# Tuning a minibinder against an SH2 domain-containing protein

The target was an SH2 domain-containing protein from Alphaproteobacteria, or possibly one domain of it.

Target sequence: MCTVDSALQDDCISLVQRRDAEGAYLIRIGTLQTVVTISLRRTWGSRTAFRQSHAIKTPRQPCPNWSCAPEAETPGDALRKAIIGLTMHYRKAVGEGHSPAEEWLVPGN

Starting minibinder sequence: SYLDKLPTVKLFFDGGIYTIEVNLLGEIFRKEAKTKKEIIAVAEYAKDNAEKIAMLHEEKASKEDKKKIKELLEKAQKAIEEVKKALENQ

Computed backbone of the complex, before any changes:
């Protein structure tokens, strides 16, 4: 089980602000200056859904990283799922030699 | 154990619409496309999605289970790649 604390331990993010009571987490990805807000809420059936202010679309992707299932069993799992969906693509693009660009961050759905 | 279930990758063409469905670690990815070019791009994205699913499960898994998850991911990605190549060769 992933906690909120452990979900925020990704080396690829910088925590800008943590609002646990509101379920809001403001982060930066890599060297990008855009602040991404991840919002968690409880859904029916005791699961947690997430929403993101931005999705990522790097040069290696045919479309932004919209999640087919933006939810998980716990807040920590949901937060990690949102974060890894962003950081996985960022890391791959940088690893393939692309320079980070603010244009990679597009409006979330 | 859900780790005993093999991944499944299905491609359908029905009513002029392509559908790809990937079941990996109990998580289902399903997307439709109207053209062969589009569904080939979706298959490539499905490989990225499978990697994401495996990473999430590995983080919570024992060392032994991490090895099994990687094996299931490799099988899923190979199957997705085979579907993509079959579409490309039509």
């Amino acid at each position: 089980m992933c906690t909120v604390d452990s979900a925020l331990q990704d080396d690829c993010i910088s925590l800008v602000q943590r609002r646990d009571a509101e379920g809001a987490y403001l982060i930066r990805i890599g060297t990008l200056q855009t602040v991404v807000t991840i919002s968690l809420r409880r859904t029916w059936g005791s699961r947690t859904a997430f929403r993101q202010s931005h999705a990522i679309k790097t040069p290696r992707q045919p479309c932004p990283n919209w999640s087919c299932a933006p939810e998980a069993e716990t807040p920590g799992d949901a937060l990690r799922k949102a974060i890894i969906g962003l950081t996985m693509h960022y890391r791959k693009a940088v690893g393939e030699g692309h320079s980070p660009a603010e244009e990679w961050l597009v409006p979330g759905n | 154990s859900y780790l005993d279930k093999l991944p499944t990758v299905k491609l359908f063409f029905d009513g002029g619409i392509y559908t790809i469905e990937v079941n990996l670690l109990g998580e289902i990815f399903r997307k439709e496309a109207k053209t062969k070019k589009e569904i080939i791009a979706v298959a490539e994205y499905a490989k990225d999605n499978a990697e994401k699913i495996a990473m999430l499960h590995e983080e919570k898994a024992s060392k032994e289970d991490k090895k099994k998850i990687k094996e299931l991911l490799e099988k899923a990605q190979k199957a997705i790649e085979e579907v993509k190549k079959a579409l490309e060769n039509q």

Nothing was measured at the bench: all structures and effects on binding were a model's predictions.

## The charged contacts of the first helix

The first mutant combined D48E, E51D, E59D and K60F in the binder's first helix, and its predicted binding was far weaker. Binder D48, E51 and E59 had formed salt bridges with target R60, K92 and R80, respectively, while binder K60 rested against target M1. Changing the acids' lengths may have misaligned those pairs, but the mutant could not be placed reliably on the target.

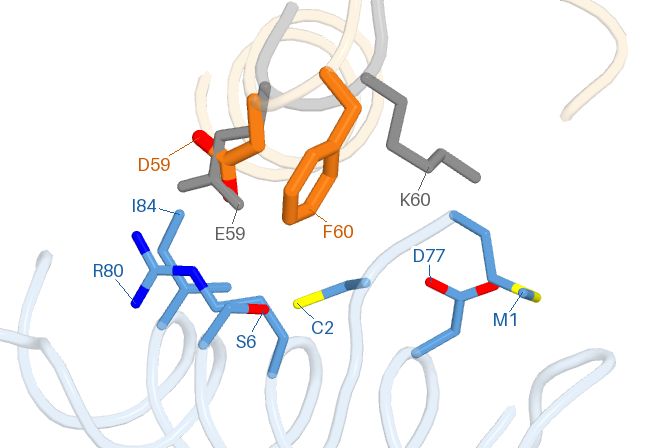
K60F and E59D, overlaid on the earlier design's pose, with old side chains gray, new ones orange and target residues, including M1, D77 and R80, blue. The close-ups each come from a single predicted structure, whose polar contacts are dashed; the description keeps to bonds found in a majority of the models.

E51L, made alone in the starting design, was expected to reduce affinity sharply. Leucine has no polar group to replace the glutamate's salt bridge with target K92. That loss was a plausible cause, although the modelled complex was too uncertain to confirm it.

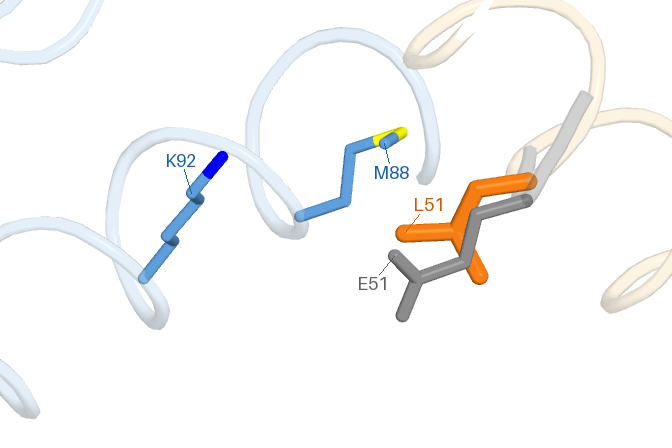
E51L beside target M88 and K92.

With E51M, the predicted effect was also strongly negative, and no dependable binding geometry emerged. Methionine is flexible and has roughly glutamate's reach, so this result suggested that a side chain facing target K92 needed a polar tip.

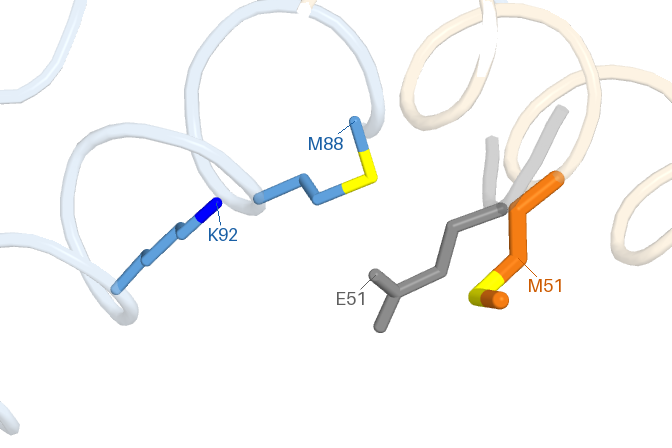
E51M with target M88 and K92.

E38F, earlier in the helix, left predicted binding about the same. The glutamate had made no consistent contact, and the phenylalanine only grazed target P62. Binder A41 also met target P62, and binder Y45 met target N65, without evident benefit. The swap was not kept.

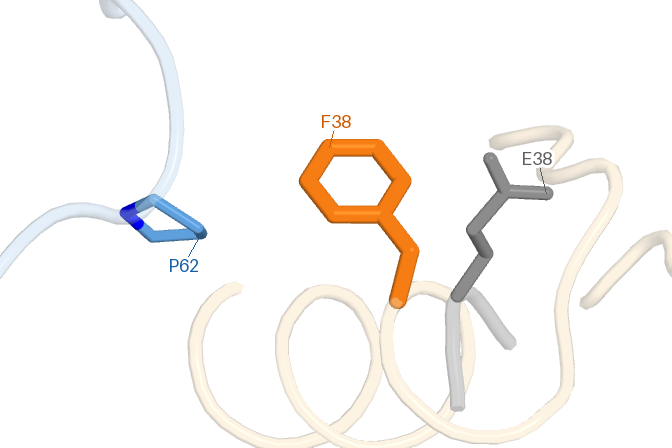
E38F near target P62.

## The patch around target I84 and M88

Together, the helix swaps M55F, L56K, E59W and K60V made predicted binding much weaker. Binder M55 had covered target I84 and M88, and binder L56 had lain against target R80, K81 and I84. A lysine beside those basic residues may have been repelled, and tryptophan could not keep the salt bridge to target R80. Without a trustworthy model of the complex, no single swap could be blamed.

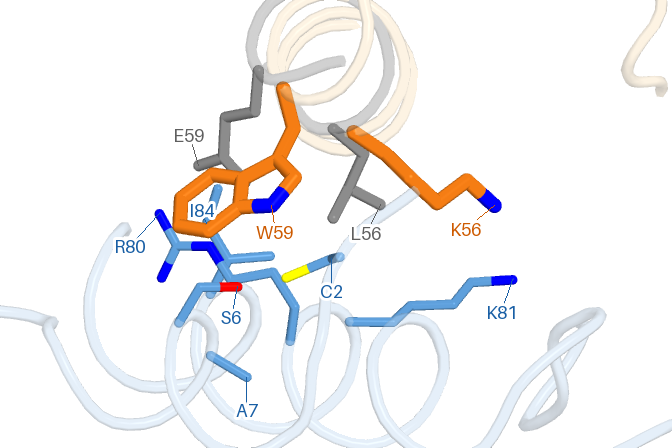
E59W and L56K, overlaid on the earlier design's pose, near target R80, K81 and I84.

The mutant carrying K52M, M55I, L56F and S62N was expected to enhance affinity greatly. In the binder's helix, M52 and I55 kept their predecessors' contacts with target I84 and M88. Binder F56 retained target K81 and I84 and exchanged target R80 for D77, while binder Y45 gained target N65. Position 62, in a binder loop, made no steady contact either way.

An aromatic ring and one less positive charge may have suited this nonpolar patch with its basic neighbours, though the swaps were not tested separately. All four were carried forward as the best design so far.

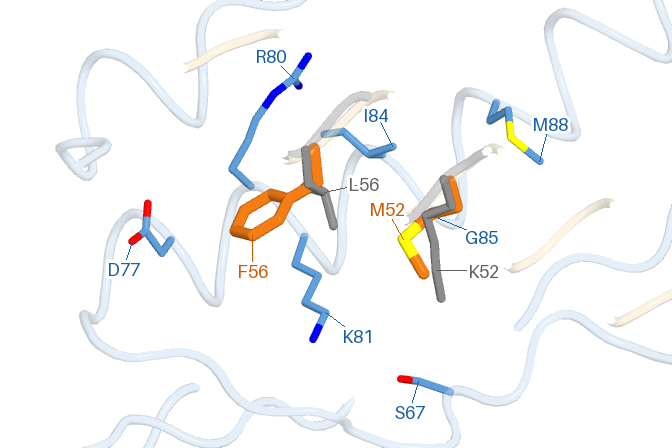
L56F and K52M with target D77, K81, I84 and M88.

Adding a hydroxyl to that ring with F56Y weakened predicted binding. Tyrosine touched the same target residues, D77, K81 and I84, but a salt bridge between binder K60 and target D77 disappeared. The hydroxyl may have disturbed that corner of the site. New contacts, from binder E44 to target P62 and from binder Y45 to the backbone of target N65, did not compensate, and F56 stayed.

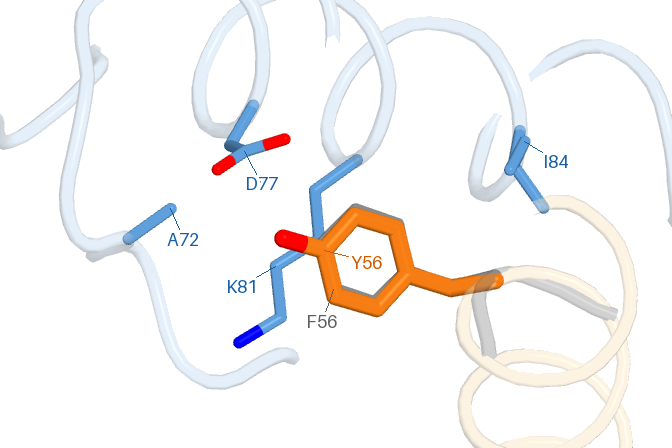
F56Y among target A72, D77, K81 and I84.

## The target loop from R60 to C68

F29I, in the binder's third strand, had a negative predicted effect and was dropped. Phenylalanine had rested on target C68, which the smaller isoleucine only brushed. Binder Y45 also left target N65 to lie against and hydrogen-bond with target Q61. The contacts did not show which change mattered.

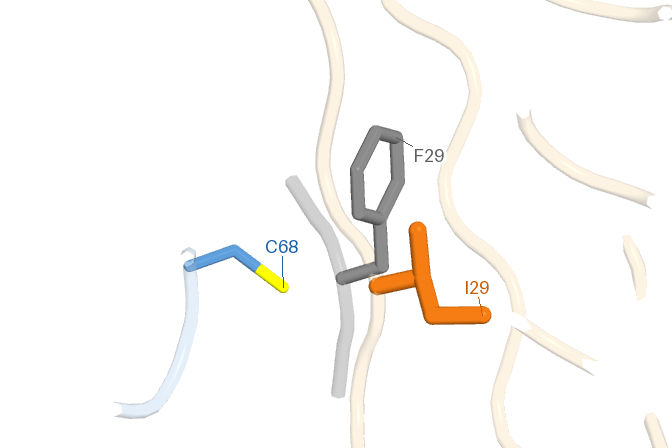
F29I beside target C68.

Predicted binding became far stronger with V42L in the helix. Valine had made no steady contact, whereas the longer leucine just reached target P62 and C63, and binder Y45 lost its contact with target N65. The extra reach may have helped seat the loop, though such light contact hardly explained so large a gain. This mutant became the best design so far.

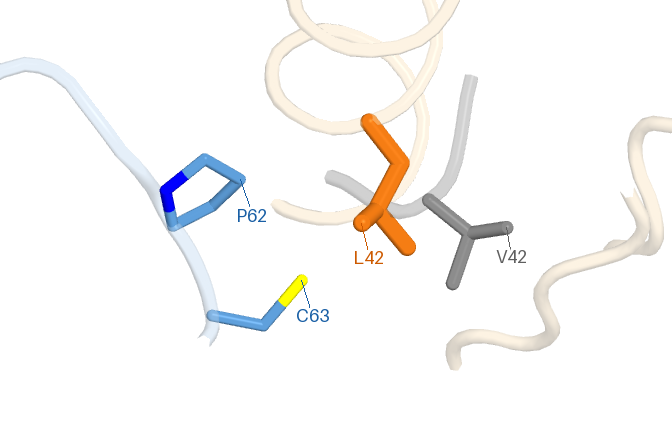
V42L next to target P62 and C63.

The helix swaps Y45F, E51R, M52S and E59Q were together expected to reduce affinity greatly. Binder F45 still lay along the target loop, but binder R51 lost the glutamate's contacts with target M88 and K92, and the small binder S52 only skimmed target I84, G85 and M88. Binder Q59 touched target R80 without a salt bridge, and binder D48 switched from target R60 to K92. Thinner packing and lost charge pairs probably both contributed, and the set was discarded.

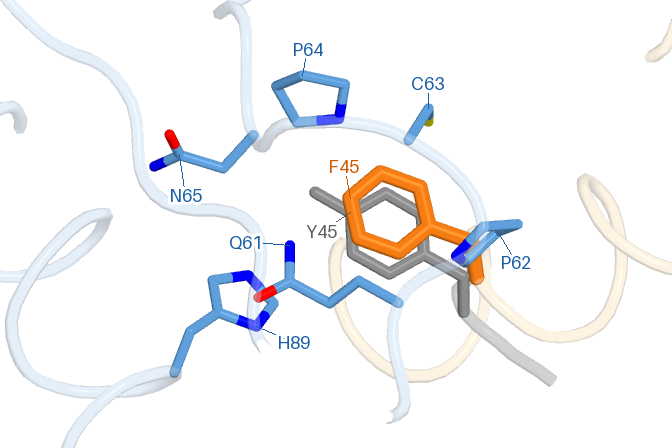
Y45F with target Q61, P62, C63, N65 and H89.

Combining I28T and F29I in the third strand with N49K and M52E in the helix had a positive predicted effect. Where asparagine had made no steady contact, binder K49 hydrogen-bonded to target N65 and the backbone of target W66. Binder E52 gave up target I84 but lay against target G85 and M88 and hydrogen-bonded to target N65 and H89. Binder Y45 left target H89 and also bonded to target N65. Both strand positions only grazed target C68, as before.

The new polar network was a likely source of the gain, although no swap was isolated in this background. All four entered the best design so far, including F29I, which had been unfavorable on its own.

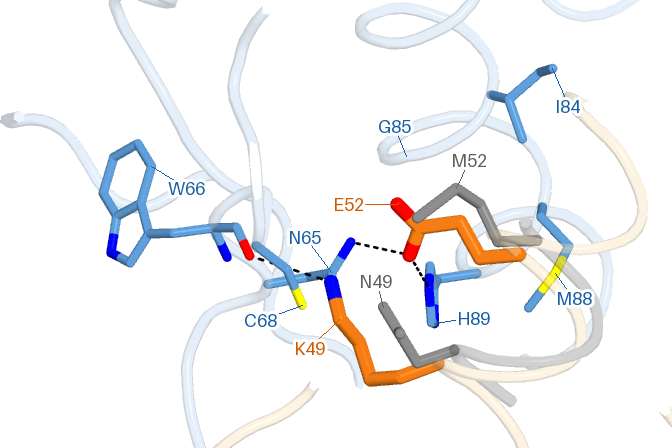
M52E and N49K with target N65, W66, M88 and H89.

## The target helix and its neighbouring loop

Restoring the helix's original methionine with I55M made no appreciable difference to predicted binding. Both side chains covered target I84 and M88, suggesting that this position accepted either a branched or a flexible nonpolar residue. The binder kept I55.

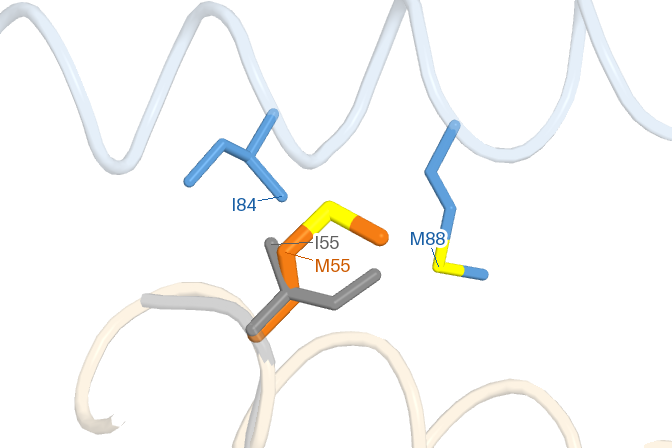
I55M against target I84 and M88.

One helical turn away, E51Q was expected to leave affinity about the same. Glutamine stayed against target M88 and replaced the salt bridge to target K92 with a hydrogen bond, while binder D48 gained a salt bridge to that lysine. Set beside the earlier leucine and methionine swaps, this suggested that a polar tip could suffice without a charge, at least in this background. Binder E51 was retained.

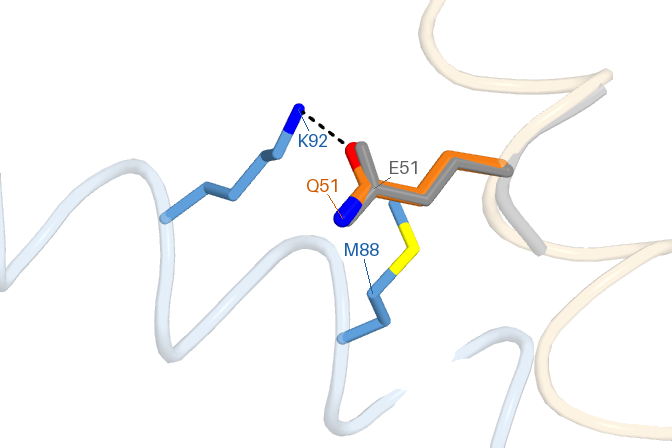
E51Q facing target M88 and K92.

For the mutant with K31M in the strand and L42V, Y45L and E52Y in the helix, predicted binding was far weaker. Binder M31 and V42 lost their predecessors' light contacts with the target loop, and binder L45 only brushed target P62 and C63. Binder Y52 spread over target C68, K81, I84, G85 and M88 and bonded to the backbone of target K81. Yet binder positions 45, 49 and 52 all lost their hydrogen bonds to target N65. Broader packing apparently could not offset these losses, and none of the swaps was kept.

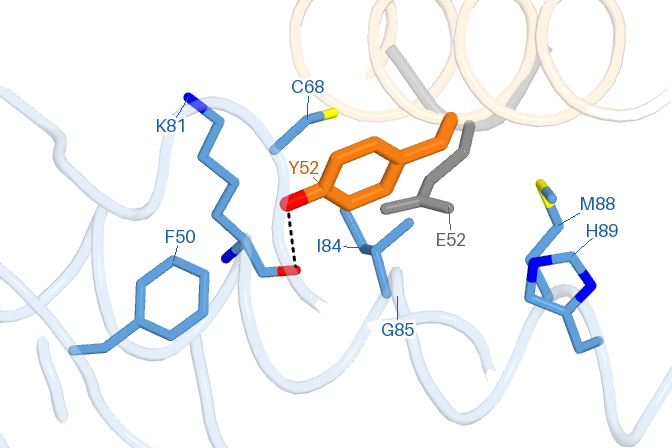
E52Y among target C68, K81, I84, G85, M88 and H89.

The predicted effect of I29M, in the third strand, was neutral. Methionine settled against target C68, which isoleucine had only grazed, and binder D48 gained a salt bridge to target K92. Closer contact with the cysteine thus seemed insufficient to help, and the binder kept I29.

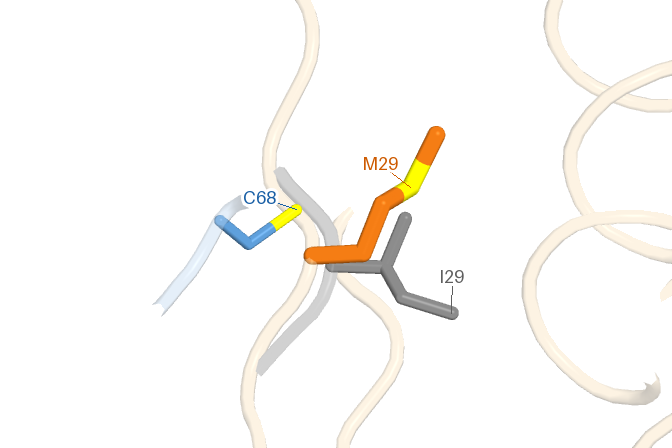
I29M beside target C68.

K49G, E52D, F56I and E59K, all in the helix, were expected to reduce affinity severely, and the resulting complex was uncertain. Glycine lacks the side chain that had bonded to target N65 and W66, and it tends to destabilize helices. Aspartate may have fallen short of target N65 and H89, isoleucine offered no ring to target D77, K81 and I84, and lysine reversed the charge facing target R80. Any of these could have contributed, and the set was dropped.

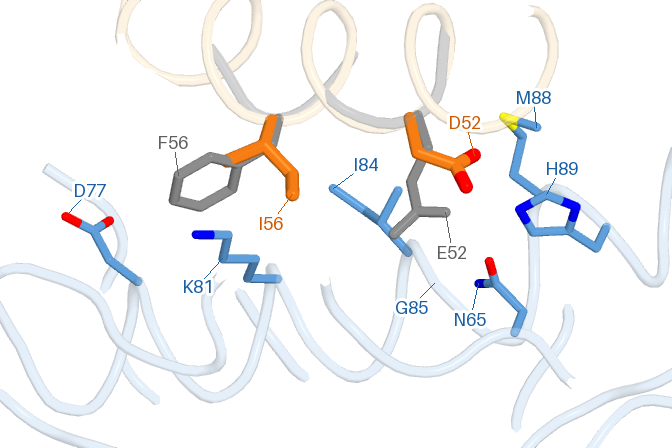
E52D and F56I, overlaid on the earlier design's pose, near target N65, K81, I84 and H89.

## The edges of the interface

E27R and K31V in the strand, joined by K49M and E59F in the helix, had a strongly negative predicted effect. Binder R27 put a positive charge near target K81 in place of a salt bridge. Binder V31 and M49 lost touch with the target loop, and binder Y45 moved from target C63 and N65 to H89. Binder F59 lay against target C2, S6 and R80 but could not pair with the arginine's charge. The lost polar contacts probably outweighed the added packing, and the best design so far was unchanged.

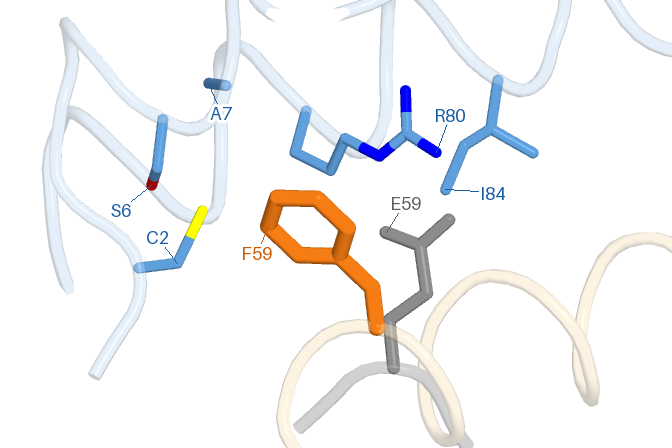
E59F with target C2, S6 and R80.

With E27S alone, predicted binding held about level. Serine gave up the strand's salt bridge to target K81 and made no steady contact of its own. That bridge therefore seemed to contribute little, so its loss alone was unlikely to explain the previous mutant. The binder kept E27.

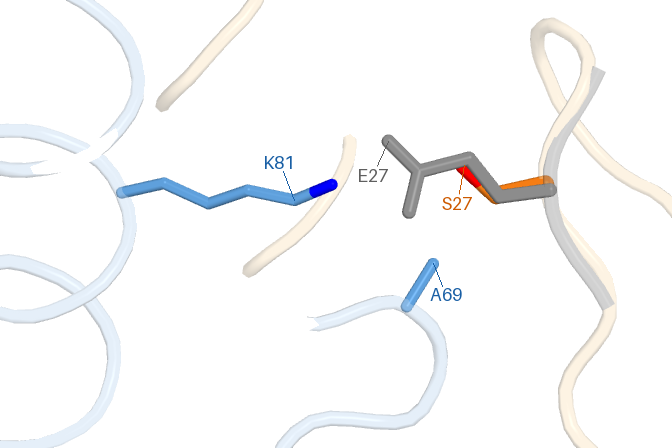
E27S near target A69 and K81.

L42Y, in the helix, was expected neither to enhance nor to reduce affinity, and it was not adopted. Tyrosine sat more fully against target P62 and C63 than leucine had. Once this position reached the loop, further bulk appeared to add little.

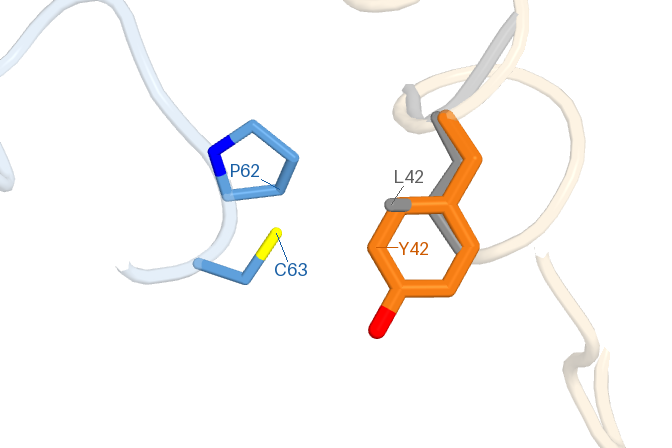
L42Y against target P62 and C63.

## The interface as a whole

The best design overall carried I28T, F29I, V42L, N49K, K52E, M55I, L56F and S62N. Its predicted binding was far stronger than the starting design's, and its interface was modelled with confidence.

Final minibinder sequence: SYLDKLPTVKLFFDGGIYTIEVNLLGETIRKEAKTKKEIIALAEYAKDKAEEIAIFHEEKANKEDKKKIKELLEKAQKAIEEVKKALENQ

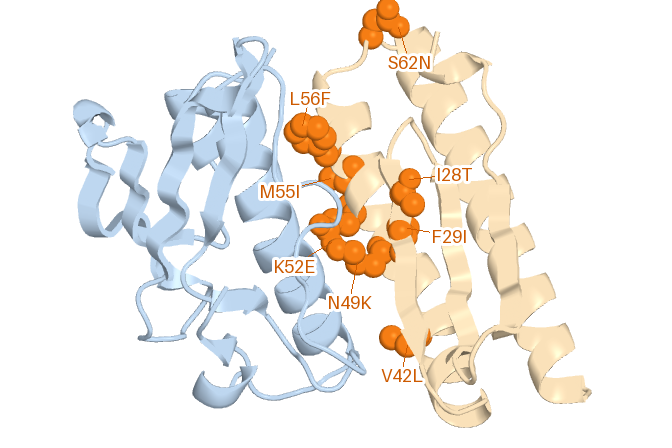
The whole final complex, with the target pale blue, the binder pale orange and side chains that differ from the start as orange spheres.

The predictions favored a binder helix that offered nonpolar side chains to the target's helix and hydrogen-bonding groups to its loop. On the nonpolar side, they favored isoleucine or methionine at binder position 55, over target I84 and M88, and phenylalanine rather than tyrosine at binder position 56. Toward the loop, they favored binder Y45, K49 and E52 gathered around target N65, although the evidence for these came from combined swaps. Binder position 42 did best with leucine or tyrosine, each long enough to reach target P62 and C63.

Around this center, the favored design paired binder D48, E51, E59 and K60 with target R60, K92, R80 and D77, respectively. Binder position 51 also accepted glutamine, and the salt bridge from binder E27 appeared dispensable. The predictions disfavored nonpolar residues at binder position 51, along with combinations that shortened binder residue 52, broke the network around target N65 or added positive charge beside target R80 and K81.